Researcher: The target is UPF0235 protein SAMN02745220_01382, from Desulfocapsaceae: MSYLAINRDGSLLIRVYVQPKASRNSIIGIHDDALKIAVTSPPVDGKANQAVAGYLAKVLGVAKRDINLSSGQTSRRKVFQVSGKTMEEVHGLIESILAD

The starting binder is an antibody Fv: VH: EVQLVESGGGLIQPGGSLRLSCAASGFTISDKAMSWVRQAPGKGLEWVSVIQASGKTYYADSVKGRFTISRDNSKNTLYLQMSSLRAEDTAVYYCARTKGQYFEYWGQGTMVTVSS VL: DIQMTQSPFTLSASVGDRVTITCRASQSDGSVYNWYQQKPGKAPKLLIYAATNLYSGVPSRFSGSESGTDFTLTISSLQPEDFATYYCQQDFSIIATFGQGTKVEIK

Computed backbone of the complex, before any changes:
Amino acid sequence: MSYLAINRDGSLLIRVYVQPKASRNSIIGIHDDALKIAVTSPPVDGKANQAVAGYLAKVLGVAKRDINLSSGQTSRRKVFQVSGKTMEEVHGLIESILAD
Amino acid sequence: EVQLVESGGGLIQPGGSLRLSCAASGFTISDKAMSWVRQAPGKGLEWVSVIQASGKTYYADSVKGRFTISRDNSKNTLYLQMSSLRAEDTAVYYCARTKGQYFEYWGQGTMVTVSS
Amino acid sequence: DIQMTQSPFTLSASVGDRVTITCRASQSDGSVYNWYQQKPGKAPKLLIYAATNLYSGVPSRFSGSESGTDFTLTISSLQPEDFATYYCQQDFSIIATFGQGTKVEIK
């Protein structure tokens, strides 16, 4: 759970480390307390941020509007705010992916 | 229109207790995270405490064990109960509506002076 | 611990000047950086959230940017009402930390 935190308003935060220029979007591990996500796009483009948010929404089973970038717009280290899921639910989904 | 009005500040001796109030209008206080932020005279801002919509509370280390944040949802009012007050607690106290990681609306503040 | 340093502490400027204020983190940690304006005797007012987003109702002469561990507030053409103290606010999760402030004064 190093990549998850509770925001001051009680919403969930996911710390992400983006690996750019991959062949596909995927969760590939943990990097320095962040969820390491490979993406096909460069990490500094607004499209890359939207792509990571869309991928997380799909993986977590939430709407795209429920995933919002909180920090790291031009950085490989990004934090996204998640609505509609608990920390336990998100952790369970991600751990299942990492175990495969 | 969102409004936050703080009250209950005043002069108190070290070791004393004081309760601050923040009356909210234009939204339902129990639906939002609410914070107290203080500013010592001539100094910068310091976050003090938050109560989340769930009722979960968190405190800055400098006030933990001495201050209690609470709310009365029937009165749409946030409170800060302060005890064991010290000179370094002297500040203007603001209540602020918290969204994500920022403070989007602020009251005008109430002054607390802790002095012998 | 993440240290942050706001600079300059005081800045003298004239109406029409471009003003730049920097908040620097000691390391990259995924924190959010927000900017507030405070006039004497008044509460702070949110200007920029999440480093680059202009809050509703804030004039477009205000902008925010980030580069590595440097976070910048820019006022493109300073107006008389912009003479104030500006604070950056760092936030990782629950605890909010404010910079020491930058007082923008009339030259």
């Amino acid at each position: 759970m190093s990549y998850l935190a509770i925001n001051r308003d009680g919403s969930l935060l996911i710390r992400v480390y983006v690996q750019p220029k991959a062949s596909r979007n995927s969760i590939i591990g943990i990097h320095d307390d962040a969820l390491k996500i490979a993406v096909t796009s460069p990490p500094v483009d607004g499209k890359a941020n939207q792509a990571v948010a869309g991928y997380l929404a799909k993986v977590l089973g939430v709407a795209k509007r429920d995933i919002n970038l909180s920090s790291g717009q031009t950085s490989r280290r990004k934090v996204f705010q998640v609505s509609g899921k608990t920390m336990e639910e998100v952790h369970g989904l991600i751990e299942s992916i990492l175990a495969d | 229109e969102v409004q936050l009005v703080e009250s209950g500040g005043g002069l108190i001796q070290p070791g004393g207790s004081l309760r601050l109030s923040c009356a909210a209008s234009g939204f339902t206080i129990s639906d939002k995270a609410m914070s107290w932020v203080r500013q010592a005279p001539g100094k910068g801002l310091e976050w003090v405490s938050v109560i989340q919509a769930s009722g979960k509370t968190y405190y800055a280390d400098s006030v933990k064990g001495r201050f209690t944040i609470s709310r009365d949802n029937s009165k749409n009012t946030l409170y800060l109960q302060m005890s064991s007050l010290r000179a370094e607690d002297t500040a203007v106290y603001y209540c602020a509506r918290t969204k994500g990681q920022y403070f989007e609306y602020w009251g005008q503040g109430t002054m607390v002076t802790v002095s012998s | 611990d993440i240290q942050m340093t706001q600079s300059p502490f005081t800045l003298s400027a004239s109406v029409g000047d471009r003003v730049t204020i920097t908040c620097r983190a000691s390391q990259s940690d995924g924190s959010v950086y927000n900017w507030y304006q405070q006039k004497p005797g008044k509460a702070p007012k949110l200007l920029i959230y999440a480093a680059t987003n202009l809050y509703s109702g804030v004039p477009s002469r205000f902008s925010g940017s980030e580069s590595g561990t440097d976070f910048t507030l820019t006022i493109s053409s300073l107006q008389p009402e912009d003479f104030a103290t500006y604070y950056c606010q760092q936030d990782f999760s629950i605890i909010a930390t404010f910079g020491q402030g930058t007082k923008v004064e009339i030259k």

Where does it sit?

Modeller: Heavy CDRs and light CDR-L3 surround the target's Arg8–Asp9 loop, while the light chain also reaches strands bearing Ile6, Arg15, Ser70 and Ser71. All structures and binding effects here are computed, not measured. Numbering is sequential along each chain; binder residues are labelled heavy or light, and the rest are the target's.

Researcher: Heavy Ala33 rests against Asp9, and light Ser93 hydrogen-bonds to the Ile6 and Arg8 backbones. What's the verdict on heavy A33H/light S93L?

Modeller: Unfavorable: much weaker predicted binding, with no reliable docking. Either larger side chain may crowd the target's backbone. The start remains the running best.

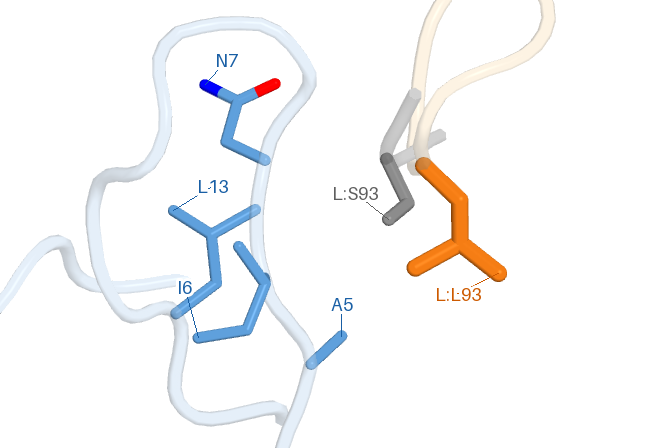
Light S93L near Ala5, Ile6, Asn7 and Leu13, with the old side chain gray, the new orange and target residues blue. These views use one predicted model apiece and draw its polar contacts as dashes; some don't hold up in repeat predictions, and the text doesn't count them.

Researcher: How does heavy T98D/light F92L affect binding strength? Heavy Thr98 lies against Arg8, light Phe92 against Arg15.

Modeller: Predicted strength increases, making this the running best. Heavy Asp98 forms a salt bridge with Arg8, which light Asp91 already pairs with, while light Leu92 only grazes Leu13. The added charge pairing is the likelier cause, though the replacements come together and nearby hydrogen bonds shift.

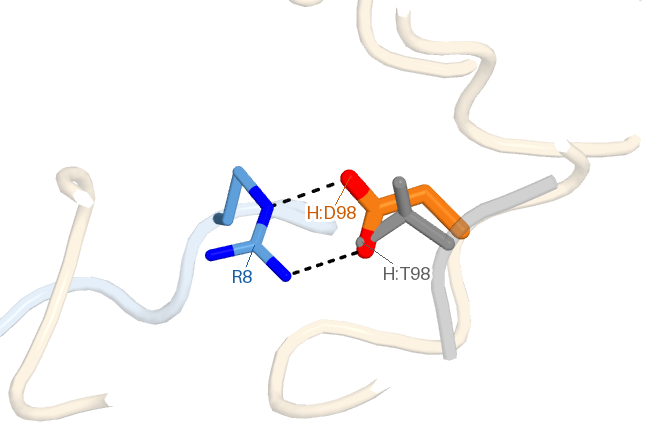
Heavy T98D beside Arg8.

Researcher: Imagine heavy D98W/F103Q, changing that new salt-bridging aspartate and a phenylalanine against Arg8. How would affinity compare?

Modeller: Far lower predicted affinity, and no dependable pose. Arg8 would lose both a countercharge and an aromatic neighbour, and tryptophan may not fit.

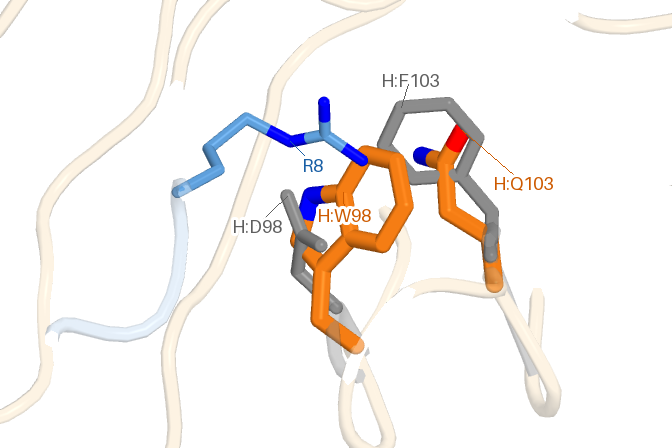
Heavy D98W/F103Q around Arg8, laid onto the earlier pose.

Researcher: Characterise heavy A33G/light D29R. Heavy Ala33 contacts Asp9; light Asp29 just brushes Arg15.

Modeller: Greatly impaired binding in the prediction. Heavy Gly33 hardly reaches Asp9, and Arg8 loses backbone hydrogen bonds to heavy Gly100 and light Ile94. Light Arg29 pairs with Asp33 but approaches the like-charged Arg77. Lost packing, repulsion or both could be responsible.

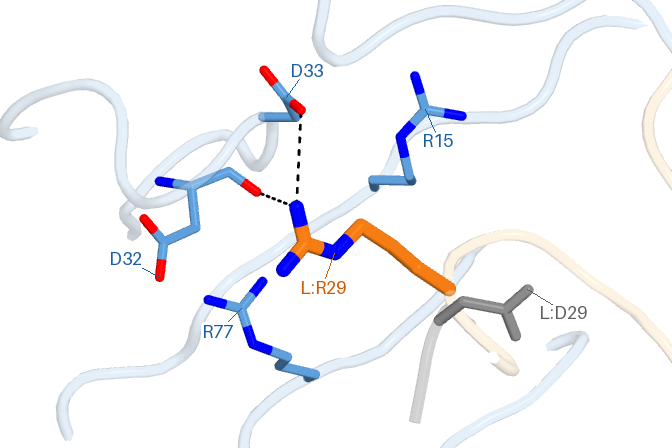
Light D29R among Arg15, Asp32, Asp33 and Arg77.

Researcher: Should light S93T/I94V keep, gain or lose binding? Both original residues hydrogen-bond to Arg8 through their backbones, and light Ser93 also bonds to Ile6.

Modeller: It is expected to lose binding. Light Thr93 keeps the Arg8 bond but drops the Ile6 one, and light Val94 only skims both residues. A branch at the first position or a shorter chain at the second may loosen the fit.

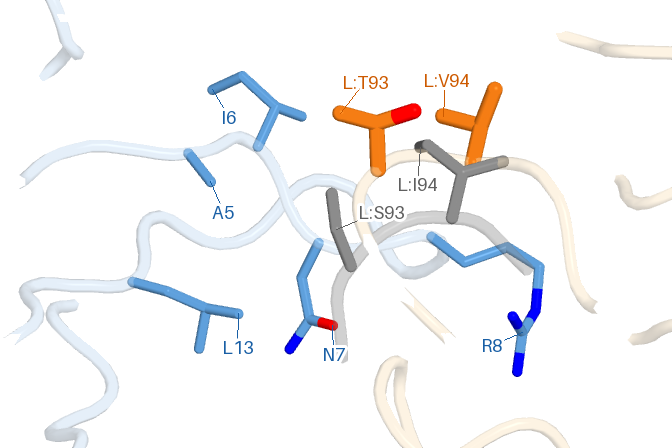
Light S93T/I94V along Ala5 to Arg8 and Leu13.

Researcher: Heavy Gln101 touches Asn7 and hydrogen-bonds to Ser70; light Thr52 now has no lasting contact. Your verdict on heavy Q101F/light T52L?

Modeller: Indifferent: no real predicted change, so the running best stands. Heavy Phe101 lies across Asn7, Leu13 and Ser70, and light Leu52 meets Gln73. New packing may simply offset the lost Ser70 bond.

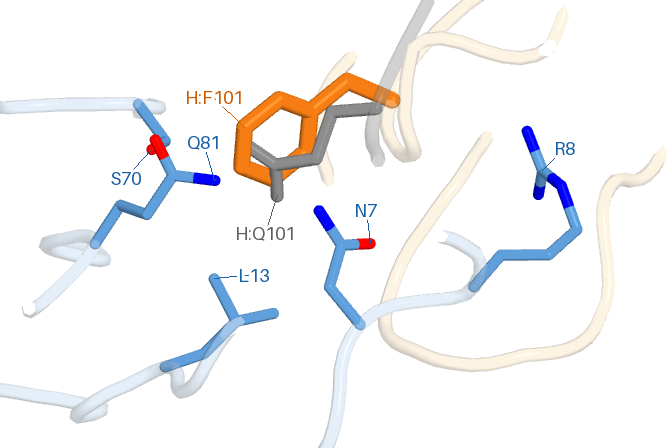
Heavy Q101F with Asn7, Arg8, Leu13, Ser70 and Gln81.

Researcher: What is the impact of light V32Y/A96E? Light Val32 sits against Ser70, and light Ala96 is at the fringe of Arg8.

Modeller: Computed binding strength falls sharply, leaving no convincing complex. Tyrosine may be too large beside Ser70, or glutamate may crowd the acids already around Arg8.

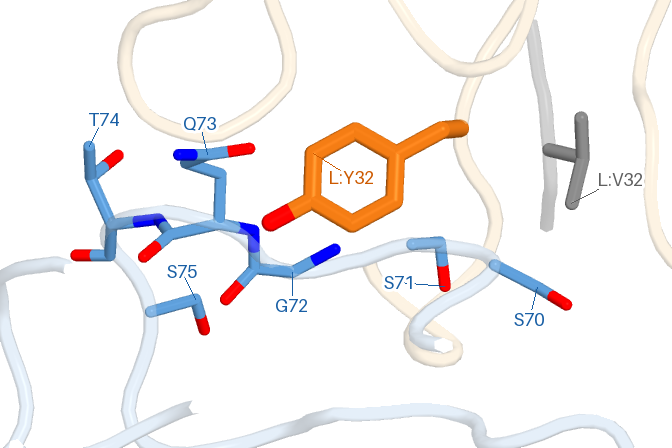
Light V32Y beside Ser70 to Ser75, laid onto the earlier pose.

Researcher: Suppose heavy D98L/light D91F replaces both aspartates that pair with Arg8. How does affinity compare?

Modeller: It is predicted to be far lower, with no settled binding mode. Enclosing a positive charge is costly without a countercharge, and neither hydrophobic replacement supplies one.

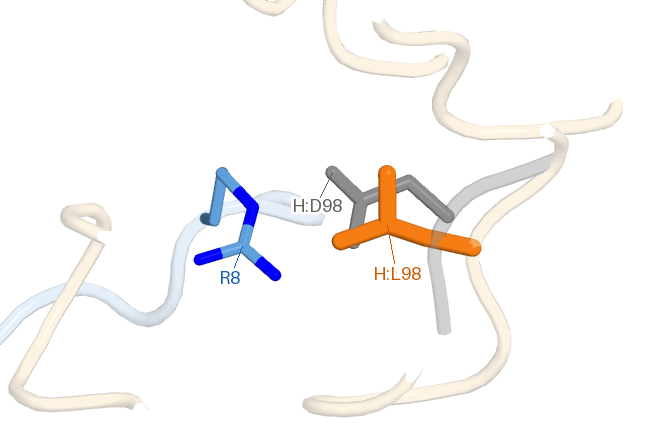
Heavy D98L beside Arg8, laid onto the earlier pose.

Researcher: Heavy Val50 presses on Arg8, and the backbone of heavy Gly100 hydrogen-bonds to it. How would you characterise heavy V50W/G100Y?

Modeller: Severely impaired predicted binding, with no trustworthy placement. Large rings on either side probably leave the arginine too little room, though either alone might be enough.

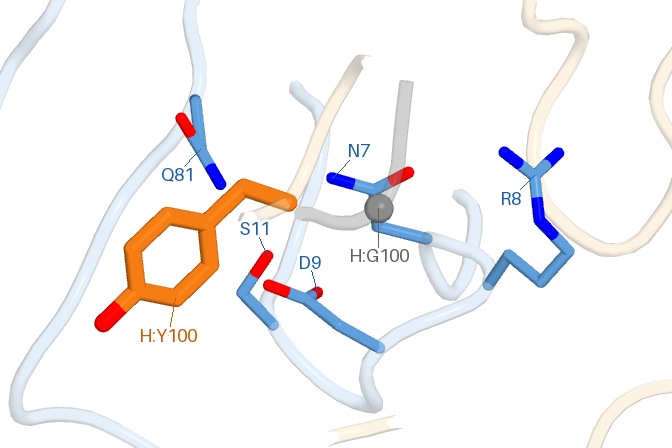
Heavy G100Y near Asn7, Arg8, Asp9, Ser11 and Gln81, laid onto the earlier pose.

Researcher: Does heavy A33D/Q52H keep, gain or lose binding? Both original residues contact Asp9; heavy Gln52 also touches Gly10 and bonds to the Arg8 backbone.

Modeller: A large loss is expected, and the pose is uncertain. Heavy Asp33 would face the like-charged Asp9, and histidine may not reproduce glutamine's hydrogen bonding.

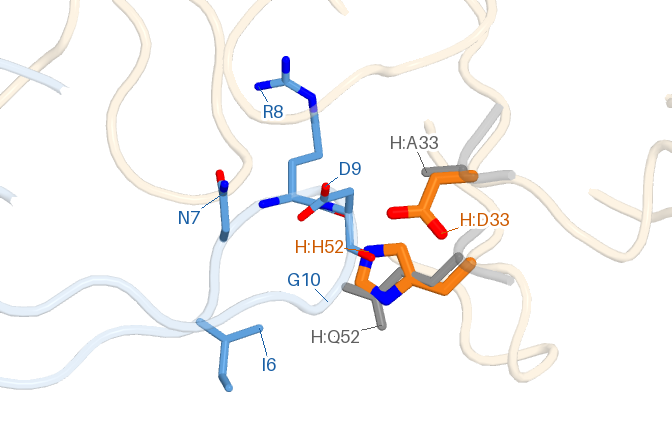
Heavy A33D/Q52H beside Ile6 to Gly10, laid onto the earlier pose.

Researcher: Light Leu92 grazes Leu13, and light Ser93 bonds to the Ile6 and Arg8 backbones. What's the verdict on light L92F/S93G?

Modeller: Favorable: stronger predicted binding, and a new running best. The restored light Phe92 spreads over Ala5, Leu13, Arg15 and Val79, more broadly than at the start, while light Gly93 keeps the Arg8 backbone bond. Removing the serine side chain may let the ring settle onto this largely hydrophobic patch.

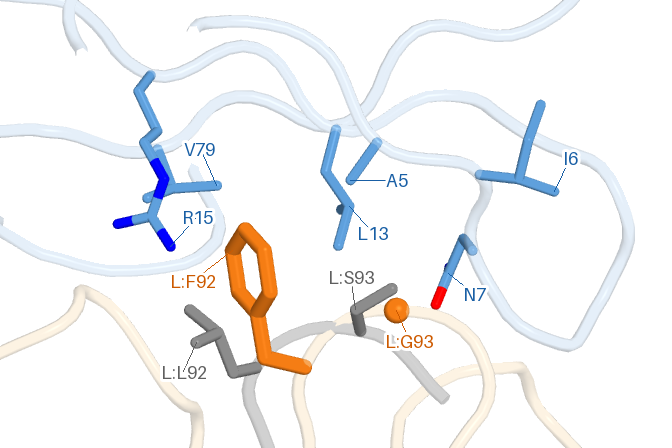
Light L92F/S93G with Ala5, Ile6, Asn7, Leu13, Arg15 and Val79.

Researcher: The backbone of light Asp29 now bonds to Arg15, and light Ser31 lightly touches Ser71. What does light D29R/S31D do?

Modeller: Predicted binding strength increases, and this becomes the running best. Light Asp31 forms a salt bridge with Arg15, and light Arg29 one with Asp33, although light Gly93 loses its Arg8 bond. Light Arg29 also lies against the like-charged Arg15, which the new aspartate may offset. That could explain the contrast with the earlier D29R candidate, but that one also altered heavy Ala33.

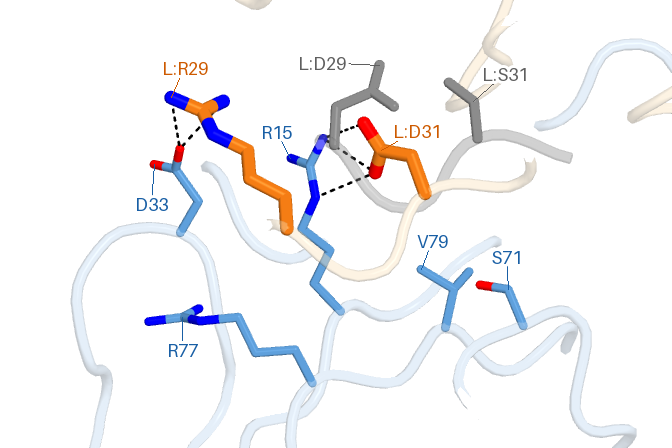
Light D29R/S31D with Arg15, Asp33, Ser71, Arg77 and Val79.

Researcher: Imagine heavy G100E/light V32T, at the glycine bonded to Arg8 and the valine against Ser70. Where would affinity stand?

Modeller: Far below the running best in the prediction. Heavy Glu100 bonds through its backbone to Asn7 instead and leans on Gln81, while light Thr32 scarcely meets Ser70 or Ser71. A side chain may displace the heavy loop, or the polar threonine may pack poorly.

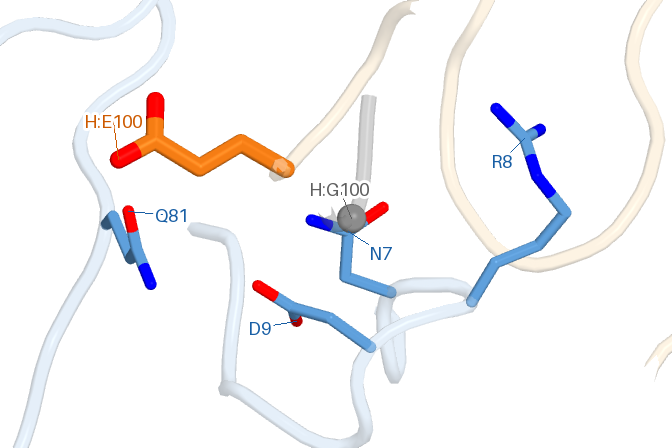
Heavy G100E with Asn7, Arg8, Asp9 and Gln81.

Researcher: Characterise light G93L/I94L. Light Gly93 skims Ala5 through Arg8 and Leu13; light Ile94 contacts Ile6 and Arg8, with a backbone bond to the latter.

Modeller: Modelled binding is greatly impaired. Light Leu93 makes only glancing contact with Ala5 and Arg15. Light Leu94 still meets Arg8 but loses Ile6 and the bond, and the heavy Gly100 bond goes too. Extra bulk plausibly pushes CDR-L3 off the strand.

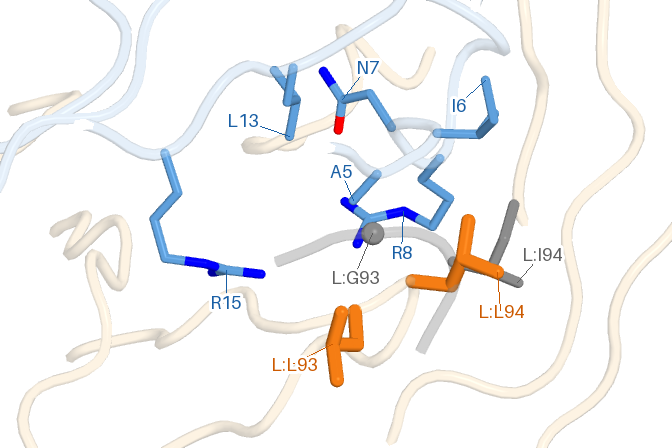
Light G93L/I94L along Ala5 to Arg8, Leu13 and Arg15.

Researcher: Is heavy Y102R/light G93D likely to keep, gain or lose binding? Heavy Tyr102 only brushes Arg8, and light Gly93 skims the same stretch as before.

Modeller: It is predicted to lose a great deal. Heavy Arg102 stays peripheral. Light Asp93 makes a backbone bond to Arg8, but light Ile94 stops packing against Ile6 and Arg8, and light Val32 leaves Ser70. This again suggests little room at light 93, though the added positive charge near Arg8 may contribute.

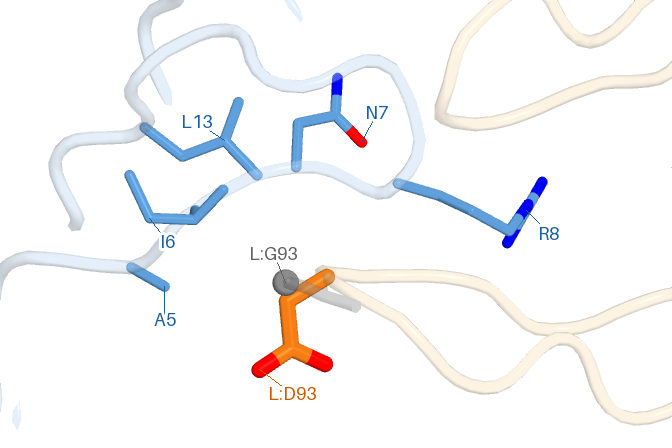
Light G93D along Ala5 to Arg8 and Leu13.

Researcher: Heavy Gln52 bonds to the Asn7 and Arg8 backbones, and light Ile94 holds Ile6 and Arg8. Your verdict on heavy Q52F/light I94K?

Modeller: Unfavorable: much weaker predicted binding. Heavy Phe52 covers Ile6, Asn7, Arg8 and Gly10 but cannot make those bonds. Light Lys94 hardly touches Arg8, perhaps repelled by it, and heavy Ala33 loses Asp9. The ring's packing apparently cannot compensate.

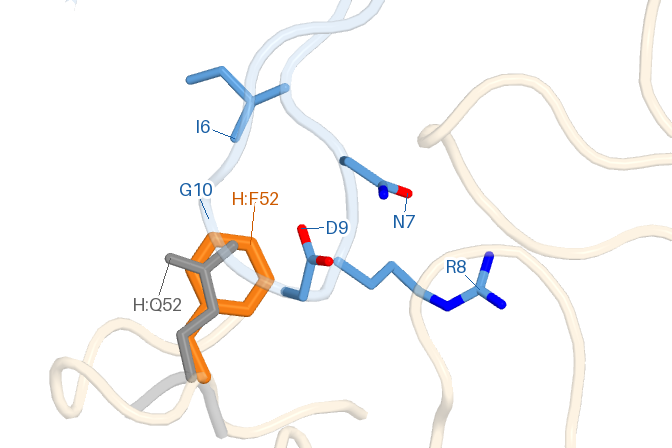
Heavy Q52F beside Ile6 to Gly10.

Researcher: What is the impact of heavy D98T/light A96D? Heavy Asp98 pairs with Arg8, while light Ala96 only borders it.

Modeller: Computed binding strength decreases greatly. Heavy Thr98 still contacts Arg8, and light Asp96 takes over the salt bridge. Since the pairing survives, the contacts don't readily explain the drop; the acid's position may matter.

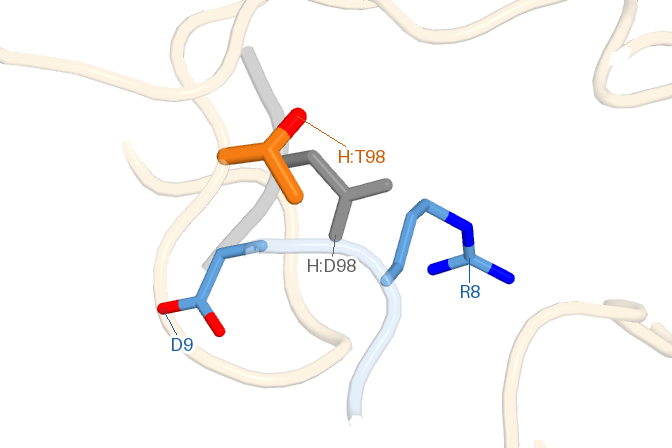
Heavy D98T with Arg8 and Asp9.

Researcher: Which design is best overall?

Modeller: The one carrying heavy T98D and light D29R/S31D/S93G, with light Phe92 restored. It is predicted to bind far better than the start, with a confidently modelled interface: VH: EVQLVESGGGLIQPGGSLRLSCAASGFTISDKAMSWVRQAPGKGLEWVSVIQASGKTYYADSVKGRFTISRDNSKNTLYLQMSSLRAEDTAVYYCARDKGQYFEYWGQGTMVTVSS VL: DIQMTQSPFTLSASVGDRVTITCRASQSRGDVYNWYQQKPGKAPKLLIYAATNLYSGVPSRFSGSESGTDFTLTISSLQPEDFATYYCQQDFGIIATFGQGTKVEIK

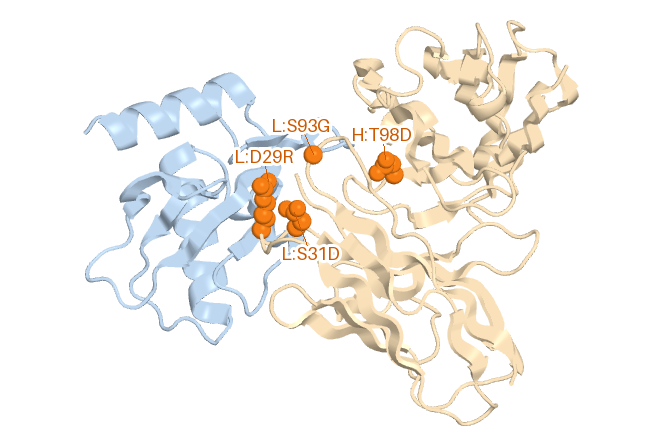
The final complex, target pale blue and binder pale orange, with side chains that differ from the start as orange spheres.

Researcher: What does this target want from a binder?

Modeller: The predictions favor a close-fitting pocket for Arg8: aspartates at heavy 98 and light 91, and hydrophobic walls from heavy Trp47, Val50 and Phe103 and light Ile94. Heavy Gln52 supplies hydrogen bonds to the target's backbone, with a small heavy Ala33 against Asp9.

They also favor an aromatic light Phe92 over Ala5, Leu13 and Val79, glycines at light 93 and heavy 100, and a compact light Val32 against Ser70. In CDR-L1, light Asp31 and Arg29 complement Arg15 and Asp33. Heavy 101 appears to accept glutamine or phenylalanine.

They argue against adding bulk around Arg8, removing or relocating its acids, placing an acid opposite Asp9, or giving up backbone hydrogen bonds along that loop. Because replacements come in pairs, each single-position preference remains an inference.